Client: How does a small helical protein grip a surface where greasy side chains lie among polar and charged ones, covering the former without leaving the latter short of partners? My target is glycerol dehydrogenase from Limosilactobacillus, possibly just one domain of it, and my design is a 91-residue minibinder.

Target sequence: MAAHTFYNAYVKVIGPQRFTHGEIVALGNLFQVTLENDTALINEIRAYYHRVGLPLSLADLGVTQAEQLNSLAEYMAKPDNVRMQSIFPNITATTIRKTLAKLI

Starting binder: SSEKAFEVLVEFFKEEFDFLVDVIEKKGIKSKVFDELVDHFEEMVEKNLWGDKKARKKLRKLAEELAEEENEADAEVLYSSVLLFEAQAKR

Predicted complex (target, then binder):
């Protein structure tokens, strides 16, 4: 699951801030379904997160600057990130950055 | 996708599930639903039931019940992680 890759990148690049593990992983799951472009599942997860108060955006996690998105995307795209590459072969920082931009 | 891709998906899901369960346990949550969820997950590991639609549906139902019972972010995200797994397993 790419959500763990997002969690690791957020903690390393941004720092956990005041957010819990679950709040960060929640956006990681939303990132993955957005990358997969599963519109029905995106809508279901977003409705659920809204109902229970989980983050719906990178801004909800305190990520507001393009520089932060770029750093997250580059960390997640590292070639030695076996988890990300196993699920999404040939994924690039550009594709990850575009996906993250959809979550602002 | 291929059987190899599914095996990778299962291994990563097991890691995420285990991590979330550990976090939930450390918060001191005492729940019959949580115990049933963990027992069912362990049965799926032991009997390799990841391709079994009935087993996956039960996992989702228990995760949903836990998330409804516990207004807690890790329990709530555990449910969305199960939703992602189920959607990917159907492929």
């Amino acid at each position: 699951m790419a959500a763990h890759t997002f969690y690791n990148a957020y903690v390393k690049v941004i720092g956990p801030q005041r957010f819990t593990h679950g709040e960060i992983v929640a956006l990681g799951n939303l990132f993955q379904v957005t990358l997969e472009n599963d519109t029905a599942l995106i809508n279901e997860i977003r409705a659920y997160y809204h109902r229970v108060g989980l983050p719906l955006s990178l801004a909800d996690l305190g990520v507001t600057q393009a520089e932060q998105l770029n750093s997250l995307a580059e960390y997640m795209a590292k070639p030695d990130n076996v988890r990300m590459q196993s699920i999404f072969p040939n994924i690039t920082a550009t594709t990850i950055r575009k996906t993250l931009a959809k979550l602002i | 996708s291929s059987e190899k891709a599914f095996e990778v998906l299962v291994e990563f899901f097991k890691e995420e599930f285990d991590f979330l369960v550990d976090v939930i346990e450390k918060k001191g949550i005492k729940s019959k639903v949580f115990d049933e969820l963990v027992d069912h997950f362990e049965e799926m590991v032991e009997k390799n039931l990841w391709g079994d639609k009935k087993a996956r549906k039960k996992l989702r139902k228990l995760a949903e019940e836990l998330a409804e019972e516990e207004n807690e972010a890790d329990a709530e995200v555990l449910y969305s992680s199960v939703l992602l797994f189920e959607a990917q397993a159907k492929r």

Consultant: The structures and all effects on binding are model predictions, with no assay behind them. The binder meets this largely helical site through its first and fourth helices. Each candidate is compared with the working design, the best so far.

Client: What do E16G and L83W do to the binder?

Consultant: Glu16 rests against the target's Met1, while Leu83 only grazes its Leu41 and Glu44. The candidate scores far below the start. Trp83 reaches the target's Glu44, Ile45 and Tyr48, but the binder's Asp74 loses its hydrogen bond to the target's His21. The bulky ring may shift the helix, or glycine may loosen the other one.

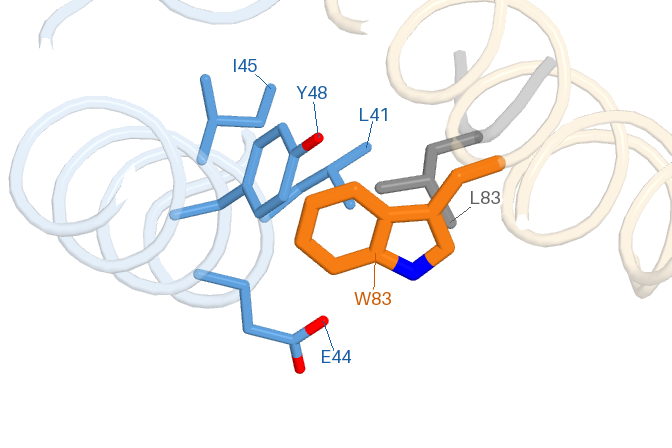
L83W near the target's Leu41, Glu44, Ile45 and Tyr48, with the old side chain gray, the new one orange and target residues blue. Throughout, dashed lines are the polar contacts of just the one model drawn; some don't hold up in repeat predictions, and the text doesn't count them.

Client: And A73Y with D74S?

Consultant: Ala73 sits against the target's Gly22, and Asp74 hydrogen-bonds to that glycine's backbone and to His21. Predicted affinity is far lower, and no reliable complex emerges. Glycine lets a helix approach closely, so tyrosine may not fit, while serine may be too short to replace aspartate.

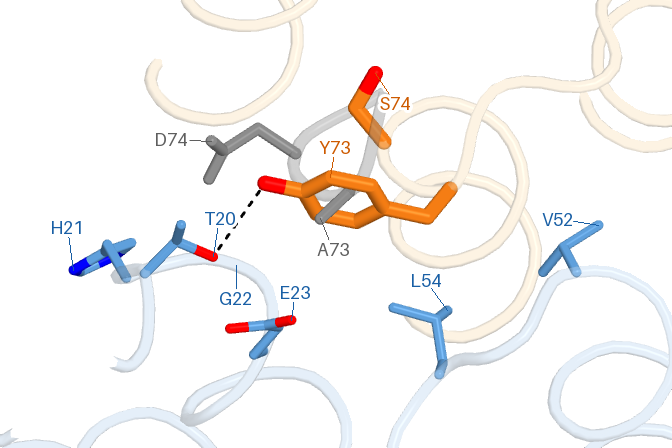
A73Y and D74S beside the target's His21, Gly22 and Glu23.

Client: How about E16T and Q88H?

Consultant: Glu16 contacts the target's Met1, and Gln88 hydrogen-bonds to its Glu36. This candidate scores about level with the working design. His88 bonds to the target's Gln32 as well as Glu36, while Thr16 just brushes its His21. Histidine can apparently fill glutamine's polar role.

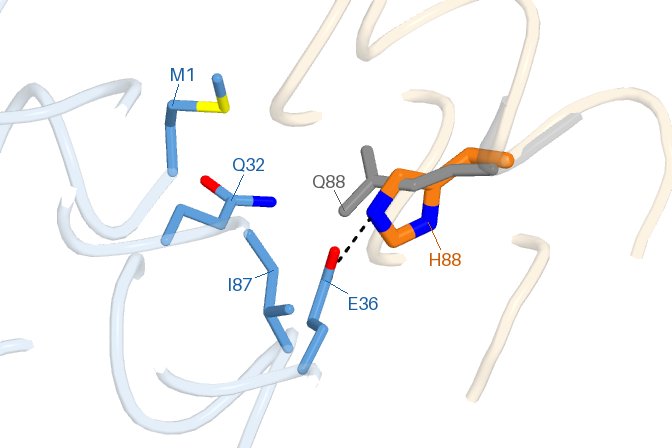
Q88H with the target's Gln32 and Glu36.

Client: What about E16F plus Y79F?

Consultant: Glu16 lies on the target's Met1, and Tyr79 on its Tyr48. Predicted affinity is essentially unchanged. Phe16 spreads over the target's Met1, Ala3 and Val25, and Phe79 still meets Tyr48, suggesting the hydroxyl is dispensable. The added greasy contact brings no net gain in this pair.

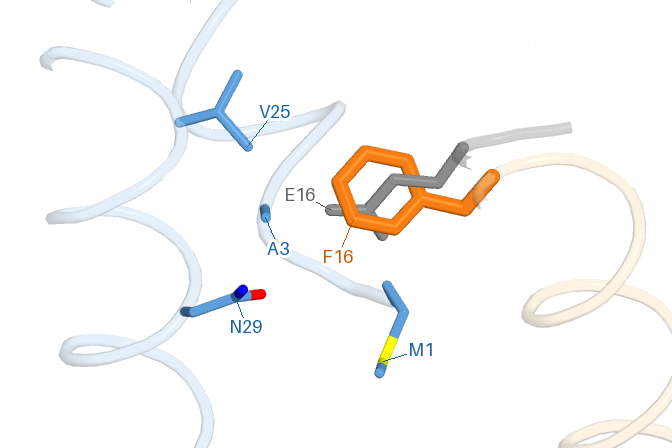
E16F against the target's Met1, Ala3 and Val25.

Client: Suppose I combine E16D and S80E.

Consultant: Glu16 touches the target's Met1; Ser80 hydrogen-bonds to its Asn29 and Tyr49. By the score, the result is far inferior, with no dependable binding arrangement. My suspicion falls on glutamate, which puts a long, charged group where a small hydroxyl fits, though the changes are not separated here.

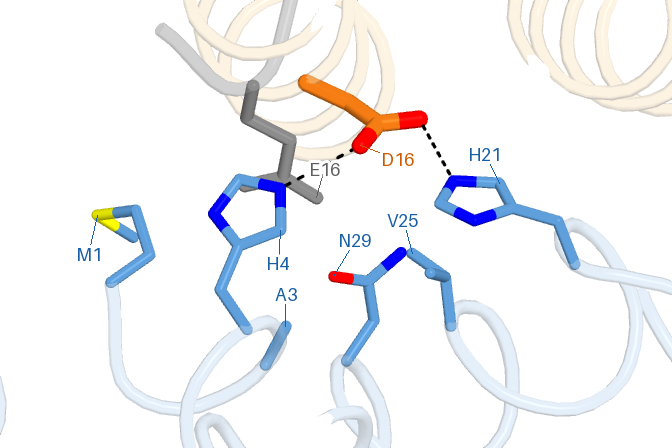
E16D near the target's Met1, His4 and His21.

Client: What happens with L20H and A73Y?

Consultant: Leu20 skims the target's His21, and Ala73 lies against its Gly22. The candidate scores far below the working design and cannot be placed with confidence. Tyr73 now appears in heavy losses with different partners, strengthening the case for crowding.

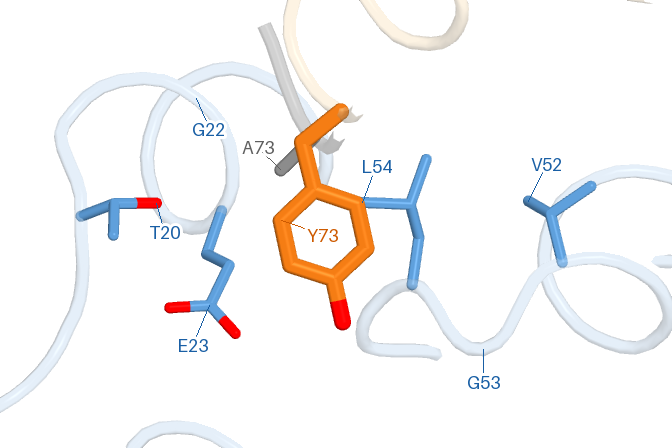
A73Y near the target's Thr20, Gly22 and Val52.

Client: And D74P with Y79L?

Consultant: Asp74 bonds to the target's His21 and Gly22 backbone, while Tyr79 leans on its Tyr48. Predicted affinity is much lower, and the docking is uncertain. Proline cannot make aspartate's side-chain bonds and may distort the helix; leucine also gives up an aromatic contact.

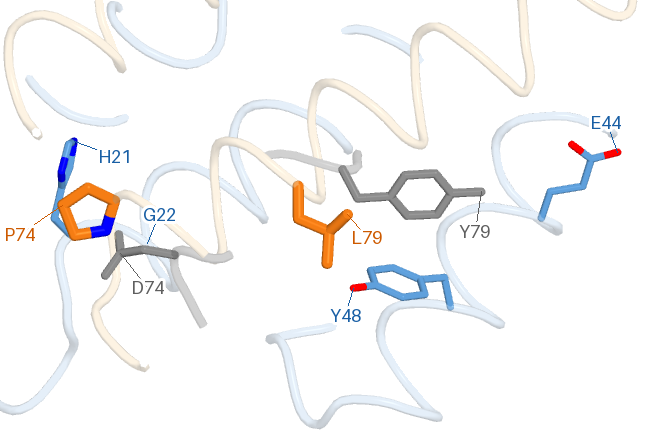
D74P and Y79L with the target's His21, Gly22 and Tyr48.

Client: How do L84F and A87V fare?

Consultant: Leu84 nestles among the target's Met1, Asn29, Gln32 and Leu41; Ala87 hardly reaches its Asp38 and Leu41. The pair is far inferior by the score, and no trustworthy pose results. Both changes add bulk, and a rigid ring may be too much for the space around position 84.

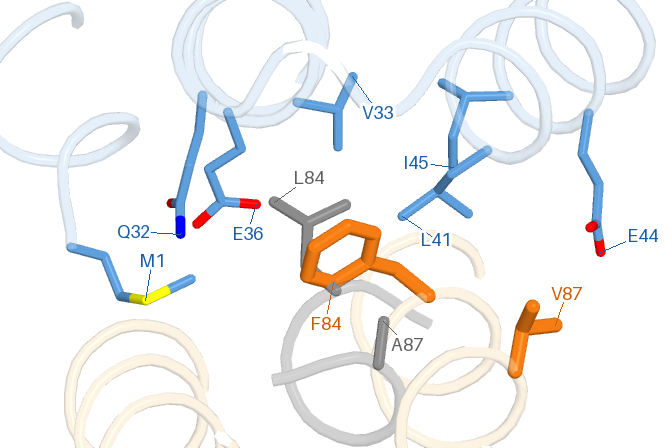
L84F and A87V among the target's Met1, Gln32, Val33 and Leu41.

Client: What of F12W and E15Q?

Consultant: Phe12 covers the target's Arg83, Ser86 and Ile87, and Glu15 forms a salt bridge with that arginine. The candidate scores roughly the same as the working design. Trp12 retains the target's Arg83 and Ile87, and Gln15 hydrogen-bonds to Arg83. This patch seems to accept a larger ring and a neutral partner.

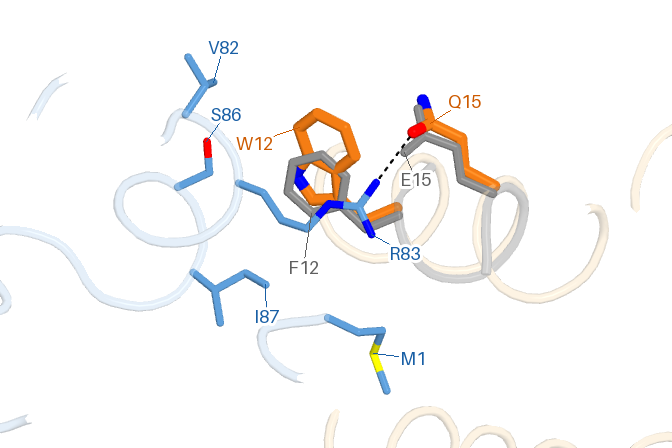
F12W and E15Q beside the target's Arg83, Ser86 and Ile87.

Client: And V77Q together with L84Q?

Consultant: Val77 contacts the target's Val25 and Ala26, and Leu84 its Met1, Asn29, Gln32 and Leu41. Predicted affinity is far lower, without a credible bound structure. Burying amides in place of hydrocarbon probably costs hydration that the site does not repay.

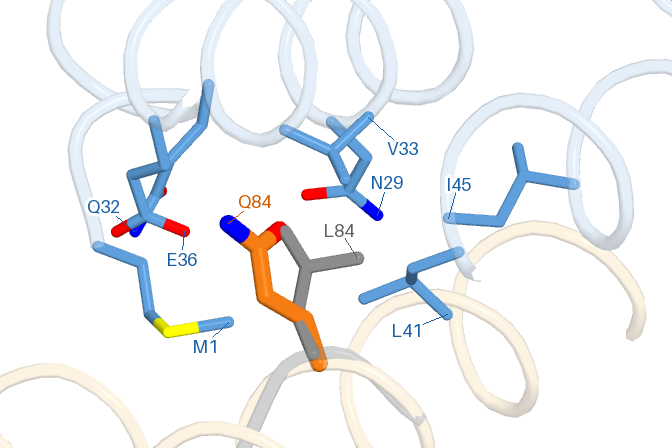
L84Q, laid onto the earlier design's pose, near the target's Met1, Asn29, Gln32 and Leu41.

Client: What about L20Q and V77A?

Consultant: Leu20 grazes the target's His21, while Val77 presses on its Val25 and Ala26. This candidate scores above the start and becomes the working design. Ala77 keeps those contacts, adds the target's Gly22 and gains a backbone hydrogen bond with its Asn29. Gln20 makes only glancing contact, so the likelier explanation is that alanine lets the helix settle closer.

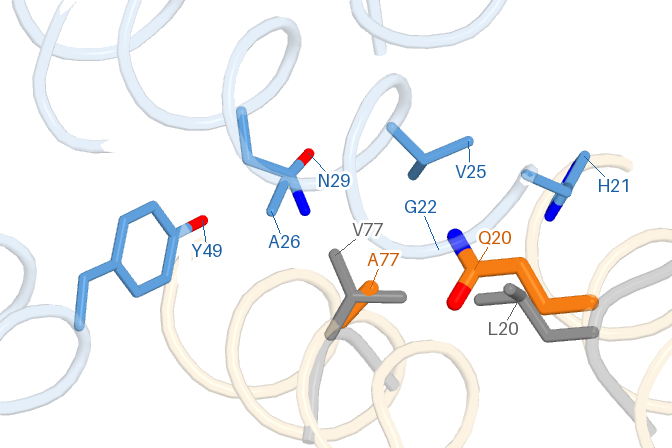
V77A and L20Q with the target's His21, Gly22, Val25, Ala26 and Asn29.

Client: From there, what do A77V and A87G give?

Consultant: Ala77 has the contacts just described, and Ala87 lightly touches the target's Asp38 and Leu41. The candidate is far inferior by the score. Val77 loses the bond with the target's Asn29, and the binder's Ala73 leaves the target's Gly22. That fits valine acting as a wedge, although Gly87 could also weaken the helix.

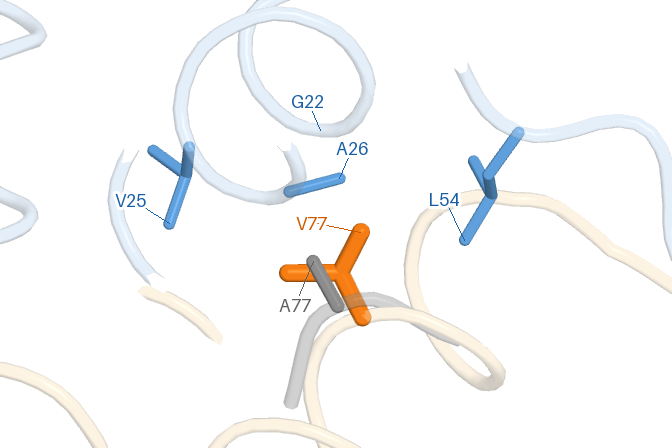
A77V against the target's Gly22, Val25 and Ala26.

Client: How about A73W and D74S?

Consultant: Both original residues lie against the target's Gly22, with Asp74 bonded to its backbone and to His21. Predicted affinity is far lower, and the binder's placement is unresolved. Again, a large ring and the loss of aspartate are both plausible causes.

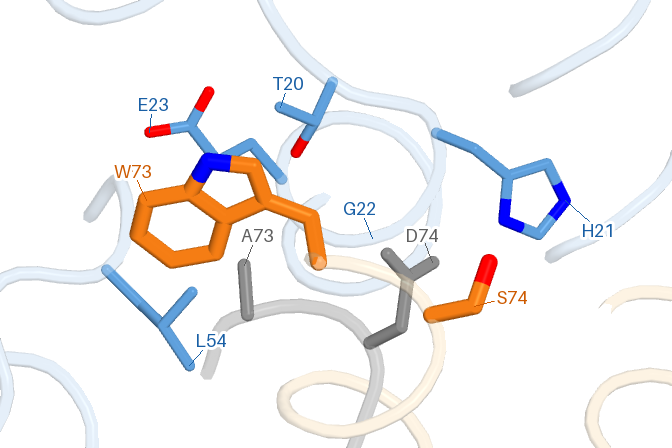
A73W and D74S near the target's His21, Gly22 and Glu23.

Client: And A73F with S80A?

Consultant: Ala73 faces the target's Gly22, and Ser80 bonds to its Asn29 and Tyr49. The combination scores far below the working design, giving no convincing complex. Phenylalanine probably crowds the glycine, while alanine removes the hydroxyl that makes those bonds.

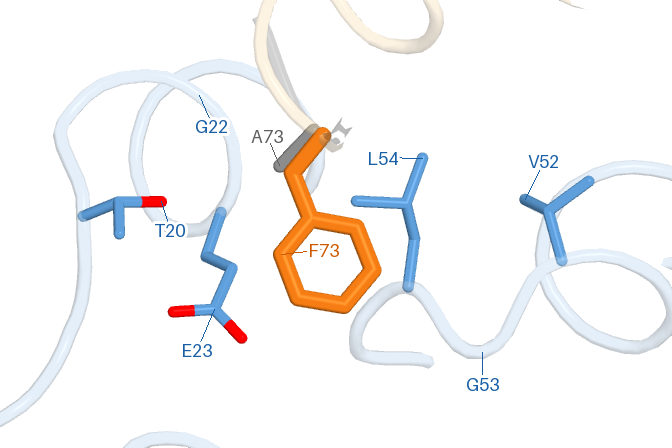
A73F beside the target's Thr20, Gly22 and Val52.

Client: What do E16D and Q20Y do?

Consultant: Both old side chains make only faint contact, Glu16 with the target's Met1 and His4, and Gln20 with its His21 and Val25. Predicted affinity is higher, and both changes carry forward. Asp16 hydrogen-bonds to the target's His4 and forms a salt bridge with its Arg83, while Tyr20 lies across its His4, His21 and Val25. Either could account for the gain. Since E16D appears in this winner, S80E looks more responsible for their earlier joint loss.

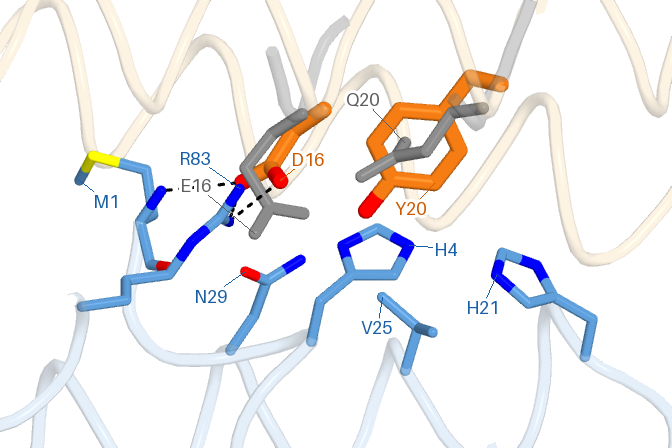
E16D and Q20Y with the target's His4, His21, Val25 and Arg83.

Client: What about S80T and L84I?

Consultant: Ser80 bonds to the target's Asn29 and Tyr49, and Leu84 sits among its Met1, Asn29, Gln32 and Leu41. The candidate is superior by the score and becomes the working design. Thr80 preserves both bonds and adds contact with the target's Ile45 and Tyr48. Ile84 trades the target's Gln32 and Leu41 for its Val33 and Ile45. Together they seem to refine the fit while preserving each position's chemistry.

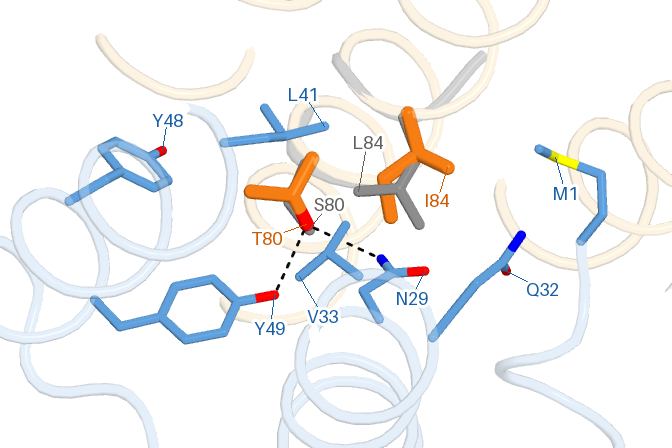
L84I and S80T among the target's Met1, Asn29, Val33, Tyr48 and Tyr49.

Client: And V8R with Q88M?

Consultant: Val8 rests on the target's Ser86, and Gln88 hydrogen-bonds to its Glu36. This scores far below the working design, and the binder adopts a different pose. Arg8 now forms a salt bridge with the target's Glu36, while Met88 meets its Tyr48, Tyr49 and Val52. Losing one partner for that glutamate and offering another elsewhere may encourage the rearrangement.

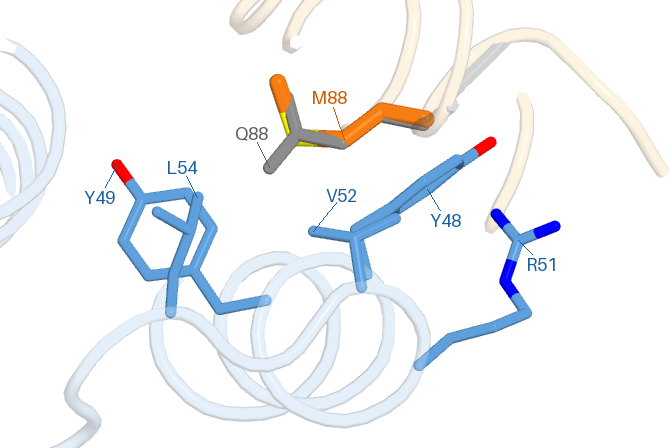
Q88M, with the old binder laid onto the new pose, near the target's Tyr48, Tyr49, Arg51 and Val52.

Client: Which design comes out best overall?

Consultant: The one carrying E16D, L20Y, V77A, S80T and L84I relative to the start. Its predicted affinity is far higher, and its interface is modelled with confidence.

Final binder: SSEKAFEVLVEFFKEDFDFYVDVIEKKGIKSKVFDELVDHFEEMVEKNLWGDKKARKKLRKLAEELAEEENEADAEALYTSVLIFEAQAKR

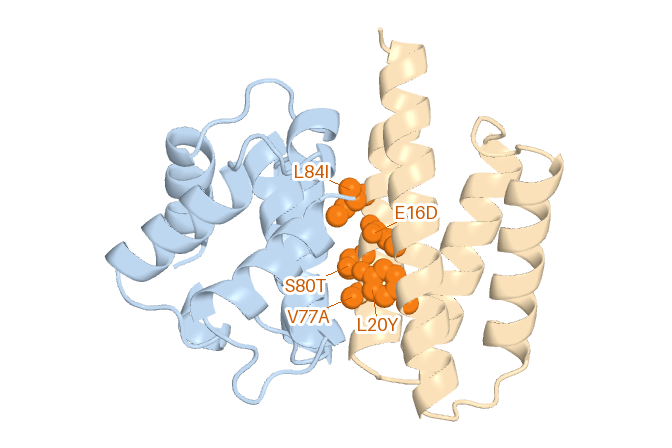
The whole final complex, with the target pale blue, the binder pale orange and side chains that differ from the start as orange spheres.

Client: So what does this target want from a binder?

Consultant: The predictions favor a close-fitting fourth helix. That means small residues at binder positions 73 and 77, facing the target's Gly22 and Ala26, and aspartate at 74 for its His21 and Gly22 backbone. Position 80 suits a compact hydroxyl side chain, such as threonine, bonding to the target's Asn29 and Tyr49. Position 84 suits a branched aliphatic one, such as isoleucine, against its Met1, Val33 and Ile45. An aromatic ring at 79 meets the target's Tyr48, and a hydrogen-bond donor at 88 serves its Glu36.

The first helix looks more forgiving. The favored arrangement has an aromatic residue at 12 and an acid or amide at 15 by the target's Arg83, with the binder's Asp16 and Tyr20 engaging the patch around the target's His4.

Because every change comes paired, individual blame remains an inference. Still, the predictions argue against rings at binder position 73, serine or proline at 74, larger residues at 77, losing the hydroxyl at 80, and phenylalanine or glutamine at 84. They favor matching size and polarity over simply adding contact.